A binding site built from methionines and aromatic rings, mixed with arginines and exposed backbone, poses a twofold chemical problem. A binder must cover the greasy surface closely without stranding polar groups that would otherwise bond to water. The target here was a helix-turn-helix protein of the AraC family from Pseudomonadota, and the binder was a 126-residue nanobody.

Target sequence: MQELAERINMTERTLARYSQKELGMSLHEWRQRLKVMKAMTMLNQGKTIESIAFDLGYASASAFIYMFKRWMGFTPDQFRKLYQ

Starting nanobody: QVQLVESGGGLVQAGGSLRLSCAASGRTFGIFIMGWFRQAQGKEREFVATILTYVPLIYYTNSVKGRFTISRDDATNTVYLQMNSLKPEDTAIYYCAASTSLNFGRAHTENLYAYWGQGTQVTVSS

Modelled complex:
Amino acid sequence: MQELAERINMTERTLARYSQKELGMSLHEWRQRLKVMKAMTMLNQGKTIESIAFDLGYASASAFIYMFKRWMGFTPDQFRKLYQ
Amino acid sequence: QVQLVESGGGLVQAGGSLRLSCAASGRTFGIFIMGWFRQAQGKEREFVATILTYVPLIYYTNSVKGRFTISRDDATNTVYLQMNSLKPEDTAIYYCAASTSLNFGRAHTENLYAYWGQGTQVTVSS
Repeated sequence: MQELAERINMTERTLARYSQKELGMSLHEWRQRLKVMKAMTMLNQGKTIESIAFDLGYASASAFIYMFKRWMGFTPDQFRKLYQ
Repeated sequence: QVQLVESGGGLVQAGGSLRLSCAASGRTFGIFIMGWFRQAQGKEREFVATILTYVPLIYYTNSVKGRFTISRDDATNTVYLQMNSLKPEDTAIYYCAASTSLNFGRAHTENLYAYWGQGTQVTVSS
């Protein structure tokens, strides 16, 4: 997470122009991936599903769980059990 | 695009070891999952091991657990497969693969991976 964030030290508008060439994906897609990556870090730190959902701007824990599973292929709880 | 180059294959006696390397170059910023697949003569290509590069989450096929270790060097964008206690049934062409997906739950499936190396032959004699 930190490495990618440091490499993308640009305004959102500037990043959108370069992200397709440099990253191979849209800015919207990158922002979603960054949220998932932040979520993984917070899960590894032992934060609760509810606090992660709140910190990342989701309306509910269920909304966060749905998003995380869609991107990762398993729930946040399953991720925590797999990652030691 | 992304280019993957495998190395480290060869001929080894049963019980021996080999270390495969896969160097990734090009647009590697969007690569989150890297893995190894293998294809024995006359068989379908099968999953061996995979690693999520951002957080080192690892998964192995059952037949290699305890014998193979996947690892990554972030500085060189290189993934390794340390293969110990090799058996004749490990003989195959080994392919490195890379994905822009974060869907580690599907990391054992070939269609998750957009980029593939040319393969390196591993032959284990009895």

All structures and outcomes were computed, with each effect judged by comparing how a model rated the predicted interfaces, and nothing was measured. Residues are numbered sequentially along each chain, without an antibody numbering scheme. Edits always refer to the binder.

At the start, the binder's CDR1 loop lay against target K21, E22, W30, R33 and M37. CDR2 covered target M37, M40, F79, L82 and Y83, while CDR3 formed backbone hydrogen bonds with target R33, W71 and M72. This design was the first running best.

## Variant 1: two CDR3 positions

L102Q with G105M made the nanobody far less likely to bind, by the model. Binder L102 had rested against target R33 and V36, and the backbone of G105 had bonded to that of target M72. No reliable pose emerged, so the new contacts were unknown. A polar amide may have suited the surface by V36 poorly, but its effect could not be separated from that of the methionine.

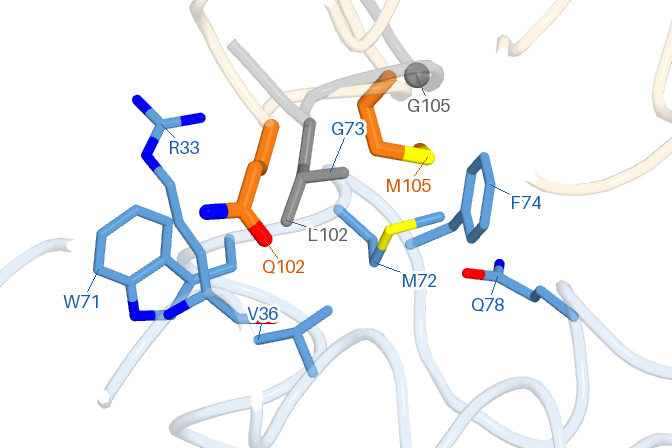
L102Q and G105M are laid onto the earlier pose near target R33, V36 and M72, with old side chains gray, new ones orange and target residues blue. Each close-up shows one of several predicted models, with close polar atoms joined by dashes; the description keeps to bonds found in a majority of the models.

## Variant 2: three phenylalanines

The combination of F29Y, F32I and F104L was inferior by the score. Binder F32 had lain across target W30, R33 and M37, F104 had met target F74, and F29 had only grazed W30. The model could not place the variant with confidence. Isoleucine and leucine are greasy but lack a flat ring, so lost aromatic packing was a plausible cause.

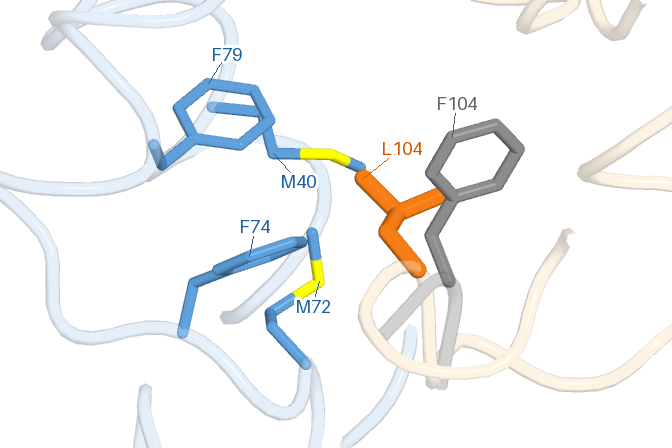
F104L is shown with target M40, M72, F74 and F79.

## Variant 3: positions 57 and 101

With L57G and S101F, the model judged binding less likely. Binder L57 had nestled among target F79, L82 and Y83, whereas S101 had scarcely reached R33. The new pose was uncertain. Glycine has no side chain to fill a hydrophobic patch, and phenylalanine may have been awkward in place of a small serine.

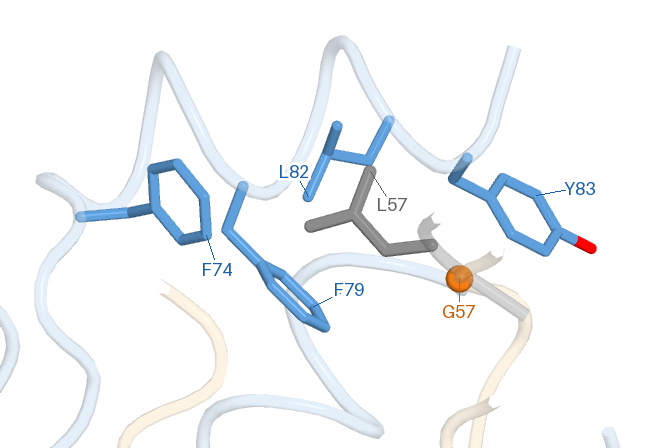
L57G is shown with target F74, F79, L82 and Y83.

## Variant 4: around target R33

F32R, S101Y and L102W together proved far inferior by the score. All three original residues had been near target R33, and no dependable pose remained. Arginine at binder position 32 would put one positive charge near another, while the two large rings could crowd CDR3.

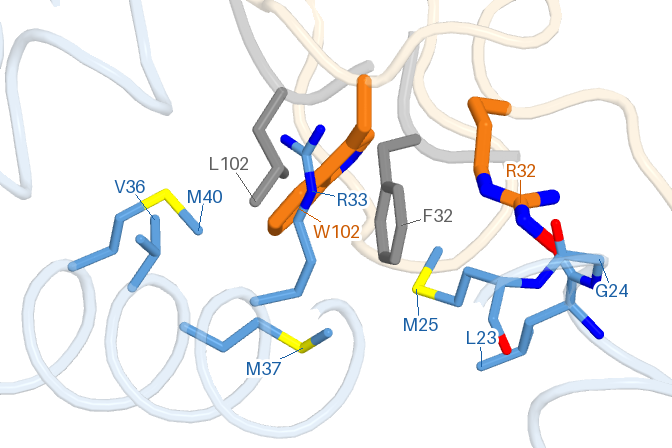
L102W and F32R are shown with target residues including R33, V36, M37 and M40.

## Variant 5: positions 55 and 101

V55T and S101A left the binder less likely to bind, by the model. Binder V55 had touched target M40 and Y83. Threonine has nearly the same shape but trades a methyl for a hydroxyl, which may have been costly on that greasy surface. Alanine meanwhile removed the hydroxyl at position 101. With the pose unresolved, neither explanation could be checked.

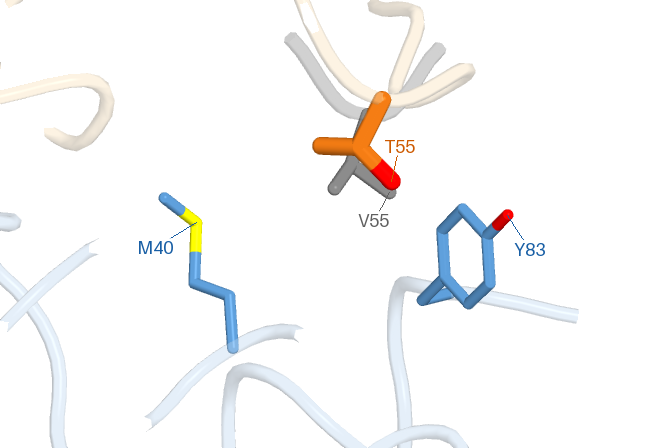
V55T is laid onto the earlier pose beside target M40 and Y83.

## Variant 6: two arginines

The score placed G30R with Y54R below the running best. Binder G30 had only brushed target W30, and Y54 had leaned on M37. The model found no trustworthy arrangement for the variant. Charged groups are expensive to remove from water, and these hydrophobic neighbors probably offered little in return.

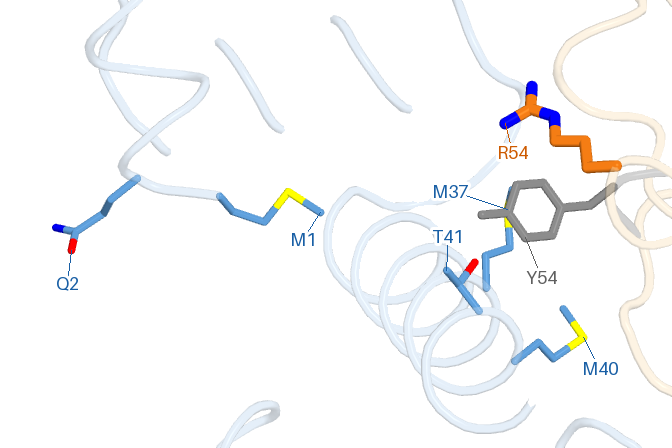
Y54R is shown with target residues including M37, M40 and T41.

## Variant 7: positions 27 and 100

R27K with T100I was about as likely to bind as the running best, by the model. Binder R27 had hydrogen-bonded to the backbone of target K21 and lain against E22. Lysine gave up that bond but formed a salt bridge with E22, perhaps an even exchange. I100 kept the hydrogen bond to target R33, which came from the binder's backbone, and binder F29 settled against W30. The starting design remained the running best.

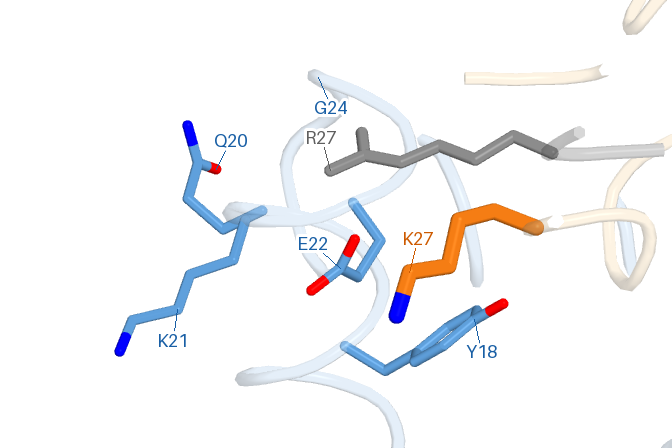
R27K is shown with target residues including K21 and E22.

## Variant 8: positions 54 and 102

Y54F and L102M gave a design far superior by the score. Where binder Y54 had contacted target M37, F54 packed against L4, R7, M37 and M40 and made a backbone hydrogen bond with L4. Losing the hydroxyl may have let the ring sit in more hydrophobic surroundings. Flexible M102 kept the contacts with target R33 and V36 and also reached M72.

Elsewhere, binder F29 gained a backbone bond to target R7 and contacts with M10 and T11, while L52 left M40. The credit belonged to the pair of edits, and both were carried forward in the new running best.

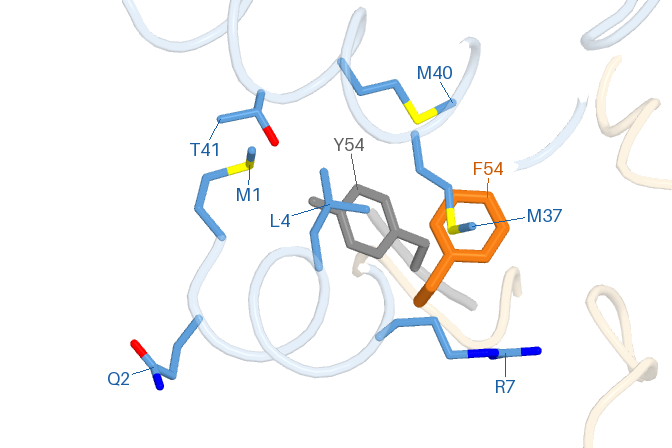
Y54F is shown with target residues including L4, R7, M37 and M40.

## Variant 9: positions 29 and 57

F29T with L57W was much less likely to bind, by the model. Binder F29 had spread over target M10, T11, T14 and W30, but threonine merely skimmed W30 and lost the backbone bond to R7. Binder I31, F32 and T53 lost R7 as well. W57 kept the patch at target F79, L82 and Y83 and added M40, so the shrunken CDR1 contact seemed the likelier cause.

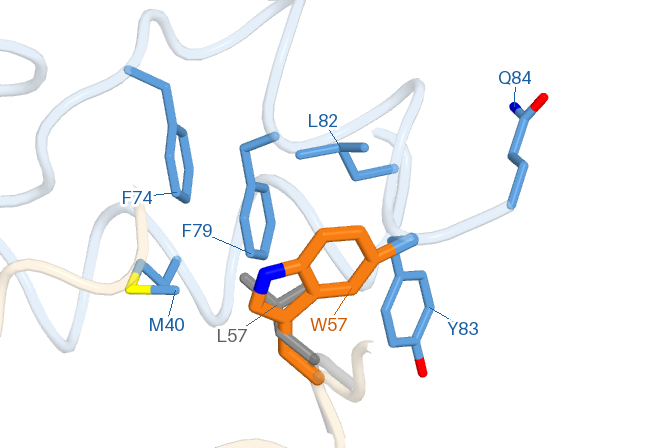
L57W is shown near target M40, F79, L82 and Y83, with the old binder laid onto the new pose.

## Variant 10: three CDR1 positions

Combining F29Y, G30R and F32L produced a far inferior score. The pose shifted, and binder Y29 left the phenylalanine's site for target E22 and L23, bonding to the E22 backbone. R30 hardly engaged target L23 and M25, and L32 held R33 but lost R7 and W30. The backbone bond between binder F54 and target L4 also disappeared, suggesting that changes in CDR1 could unsettle CDR2.

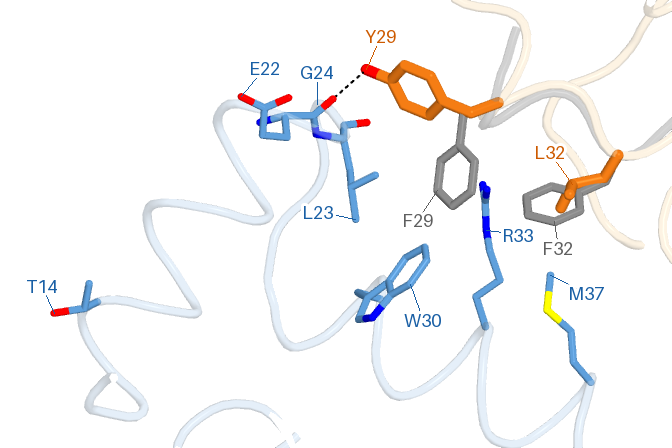
F29Y and F32L are shown with target residues including E22, L23, W30 and R33.

## Variant 11: positions 27, 29 and 105

By the model, R27F, F29R and G105Y made binding far less likely. Binder F27 lay on target E22 and L23 but could not replace the arginine's bond to the E22 backbone. R29 kept only a faint touch on W30, and neighboring binder residues again lost target R7. Y105 preserved the backbone bond to target M72 and added packing on G73 and F74. The losses thus clustered around CDR1, although no edit was tested alone.

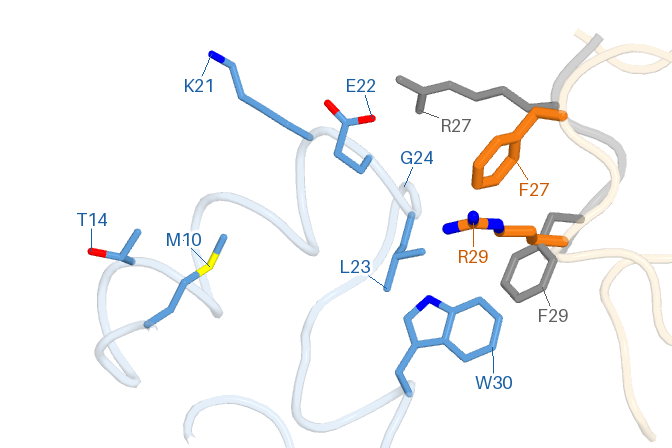
F29R and R27F are shown with target residues including M10, T14, E22, L23 and W30.

## Variant 12: one edit in each loop

F32Y, T53I and G105H were jointly inferior by the score. Binder Y32 kept target R33 and gained M37 but lost R7 and W30. Isoleucine lacked the hydroxyl of T53, and the hydrogen bond to target R7 vanished, as did the backbone bonds from binder F29 and I31. H105 kept its bond to M72 and reached G73 and F74, which apparently did not make up the difference.

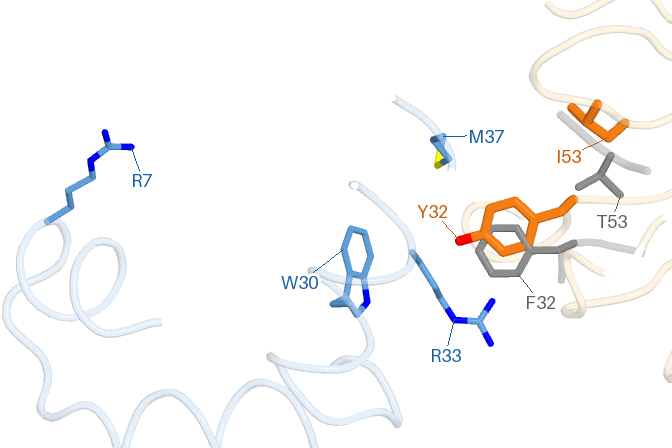
F32Y and T53I are shown with target R7, W30, R33 and M37.

## Variant 13: positions 29 and 30

F29W with G30I made the nanobody more likely to bind, by the model. Binder W29 gave up target M10 and T11 but retained T14, W30 and the backbone bond to R7. It also hydrogen-bonded to the backbone of L23, a role suited to the indole NH that phenylalanine lacks. I30 supplied a hydrophobic contact with target M25, where glycine had offered almost nothing.

Binder R27 bonded to the K21 backbone and framework R72 formed a salt bridge with target E3, while L57 lost Y83. Both edits entered the running best.

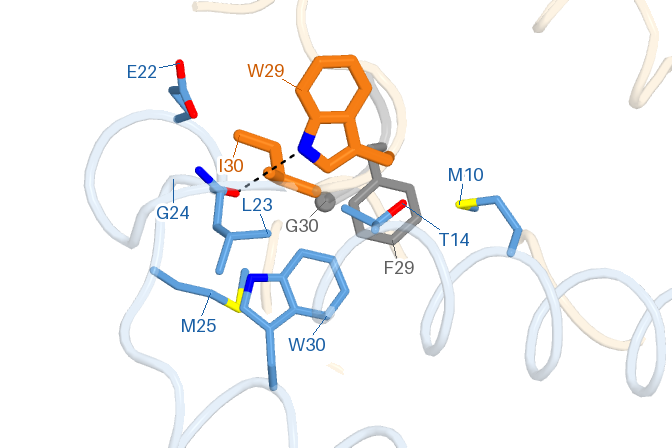
F29W and G30I are shown with target residues including T14, L23, M25 and W30.

## Variant 14: positions 100 and 104

The pair T100D and F104I was far inferior by the score. Binder D100 still bonded to target R33 through its backbone, and I104 retained both the M72 bond and the F74 contact. Binder F54 lost target R7 and V55 lost L4, while Y59 gained L82. These small shifts did not explain so large a drop. An unpaired charge or the missing ring may have contributed.

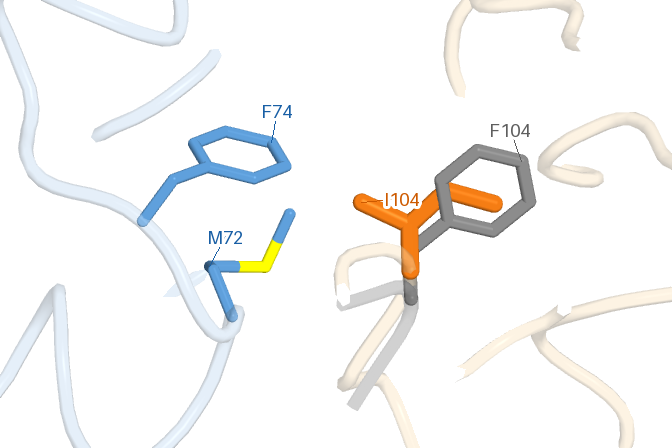
F104I is shown with target M72 and F74.

## Variant 15: positions 56, 57 and 105

P56G, L57I and G105Y yielded a design superior by the score. Binder G56 surrendered the proline's contact with target Y83, but I57 covered F79, L82 and Y83, where leucine had lately touched F74 and L82. Glycine's flexibility may have helped CDR2 settle, since binder L52 gained target F79 and V55 gained M40. Y105 added G73 and F74 while keeping the backbone bond to M72.

Binder I31, T53 and F54 lost target R7, so those contacts appeared dispensable here. G105Y had also been present in variant 11, a reminder that a combined outcome cannot be assigned to each edit. All three edits were carried forward.

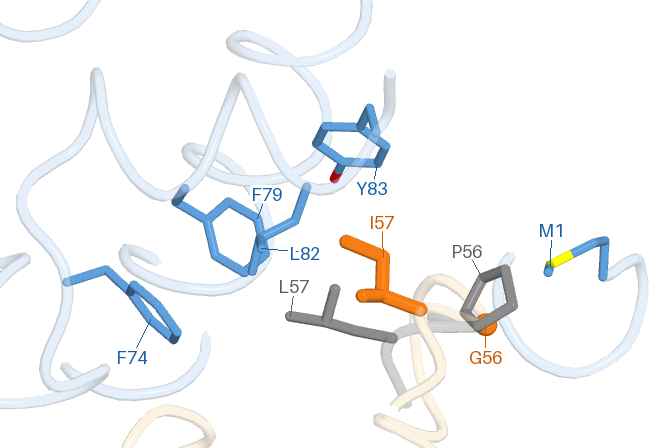
L57I and P56G are shown with target M1, F74, F79, L82 and Y83.

## Variant 16: positions 29 and 105

After W29I and Y105L, the model considered binding far less likely. Binder W29 had bonded to the target's L23 backbone and rested on W30, and Y105 had covered G73 and F74. No convincing pose survived. The aliphatic replacements lacked both the broad rings and the indole hydrogen-bond donor, which plausibly weakened two separate parts of the predicted interface.

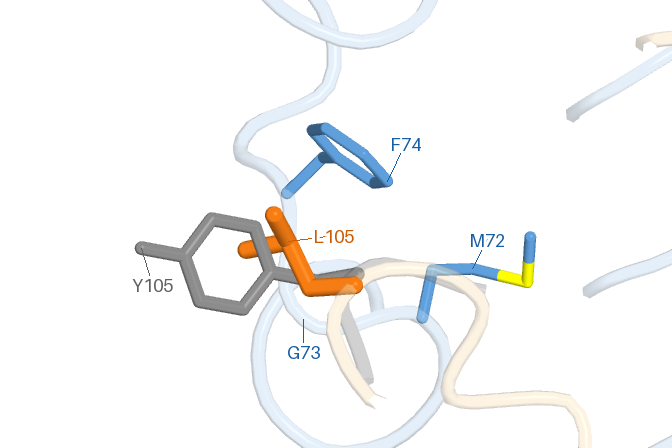
Y105L is laid onto the earlier pose beside target M72, G73 and F74.

## What the predictions favored

The overall best was variant 15, carrying F29W, G30I, Y54F, P56G, L57I, L102M and G105Y. It was far superior to the start by the score, and its interface was predicted with confidence.

Final nanobody: QVQLVESGGGLVQAGGSLRLSCAASGRTWIIFIMGWFRQAQGKEREFVATILTFVGIIYYTNSVKGRFTISRDDATNTVYLQMNSLKPEDTAIYYCAASTSMNFYRAHTENLYAYWGQGTQVTVSS

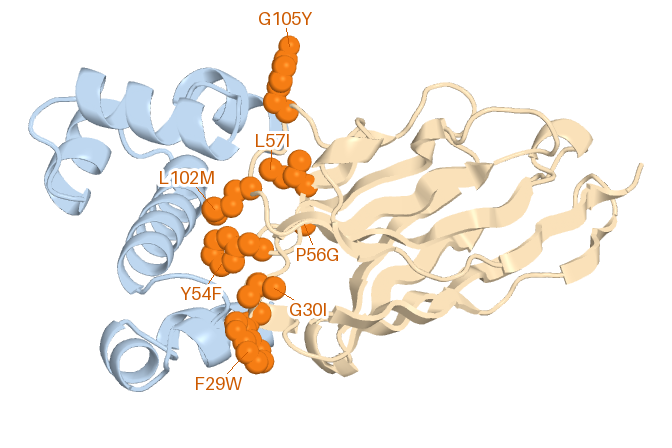
The final complex is shown with the target pale blue, the binder pale orange and the side chains that differ from the start as orange spheres.

The predictions favored hydrophobic side chains on all three binder loops, framed by hydrogen bonds to the target's backbone. In CDR1, this meant tryptophan at 29 by target L23 and W30, isoleucine at 30 on M25, and phenylalanine at 32 across W30, R33 and M37. Position 27 accommodated arginine or lysine near target K21 and E22.

In CDR2, the model favored phenylalanine at 54 against target L4, I8, M37 and M40, with valine at 55 and isoleucine at 57 covering the surface from M40 to Y83. In CDR3, it favored methionine at 102 by target V36 and M72, and aromatic rings at 104 and 105 near F74. The backbone of binder residues 103 to 105 remained bonded to target W71 and M72.

The predictions disfavored designs that put arginine at binder positions 29, 30, 32 or 54, removed the ring at 29 or 104, or replaced F32 or S101. Designs with aspartate at 100, or a polar side chain at 55 or 102, also fared poorly. Because edits always came in groups, these preferences were inferences from combinations.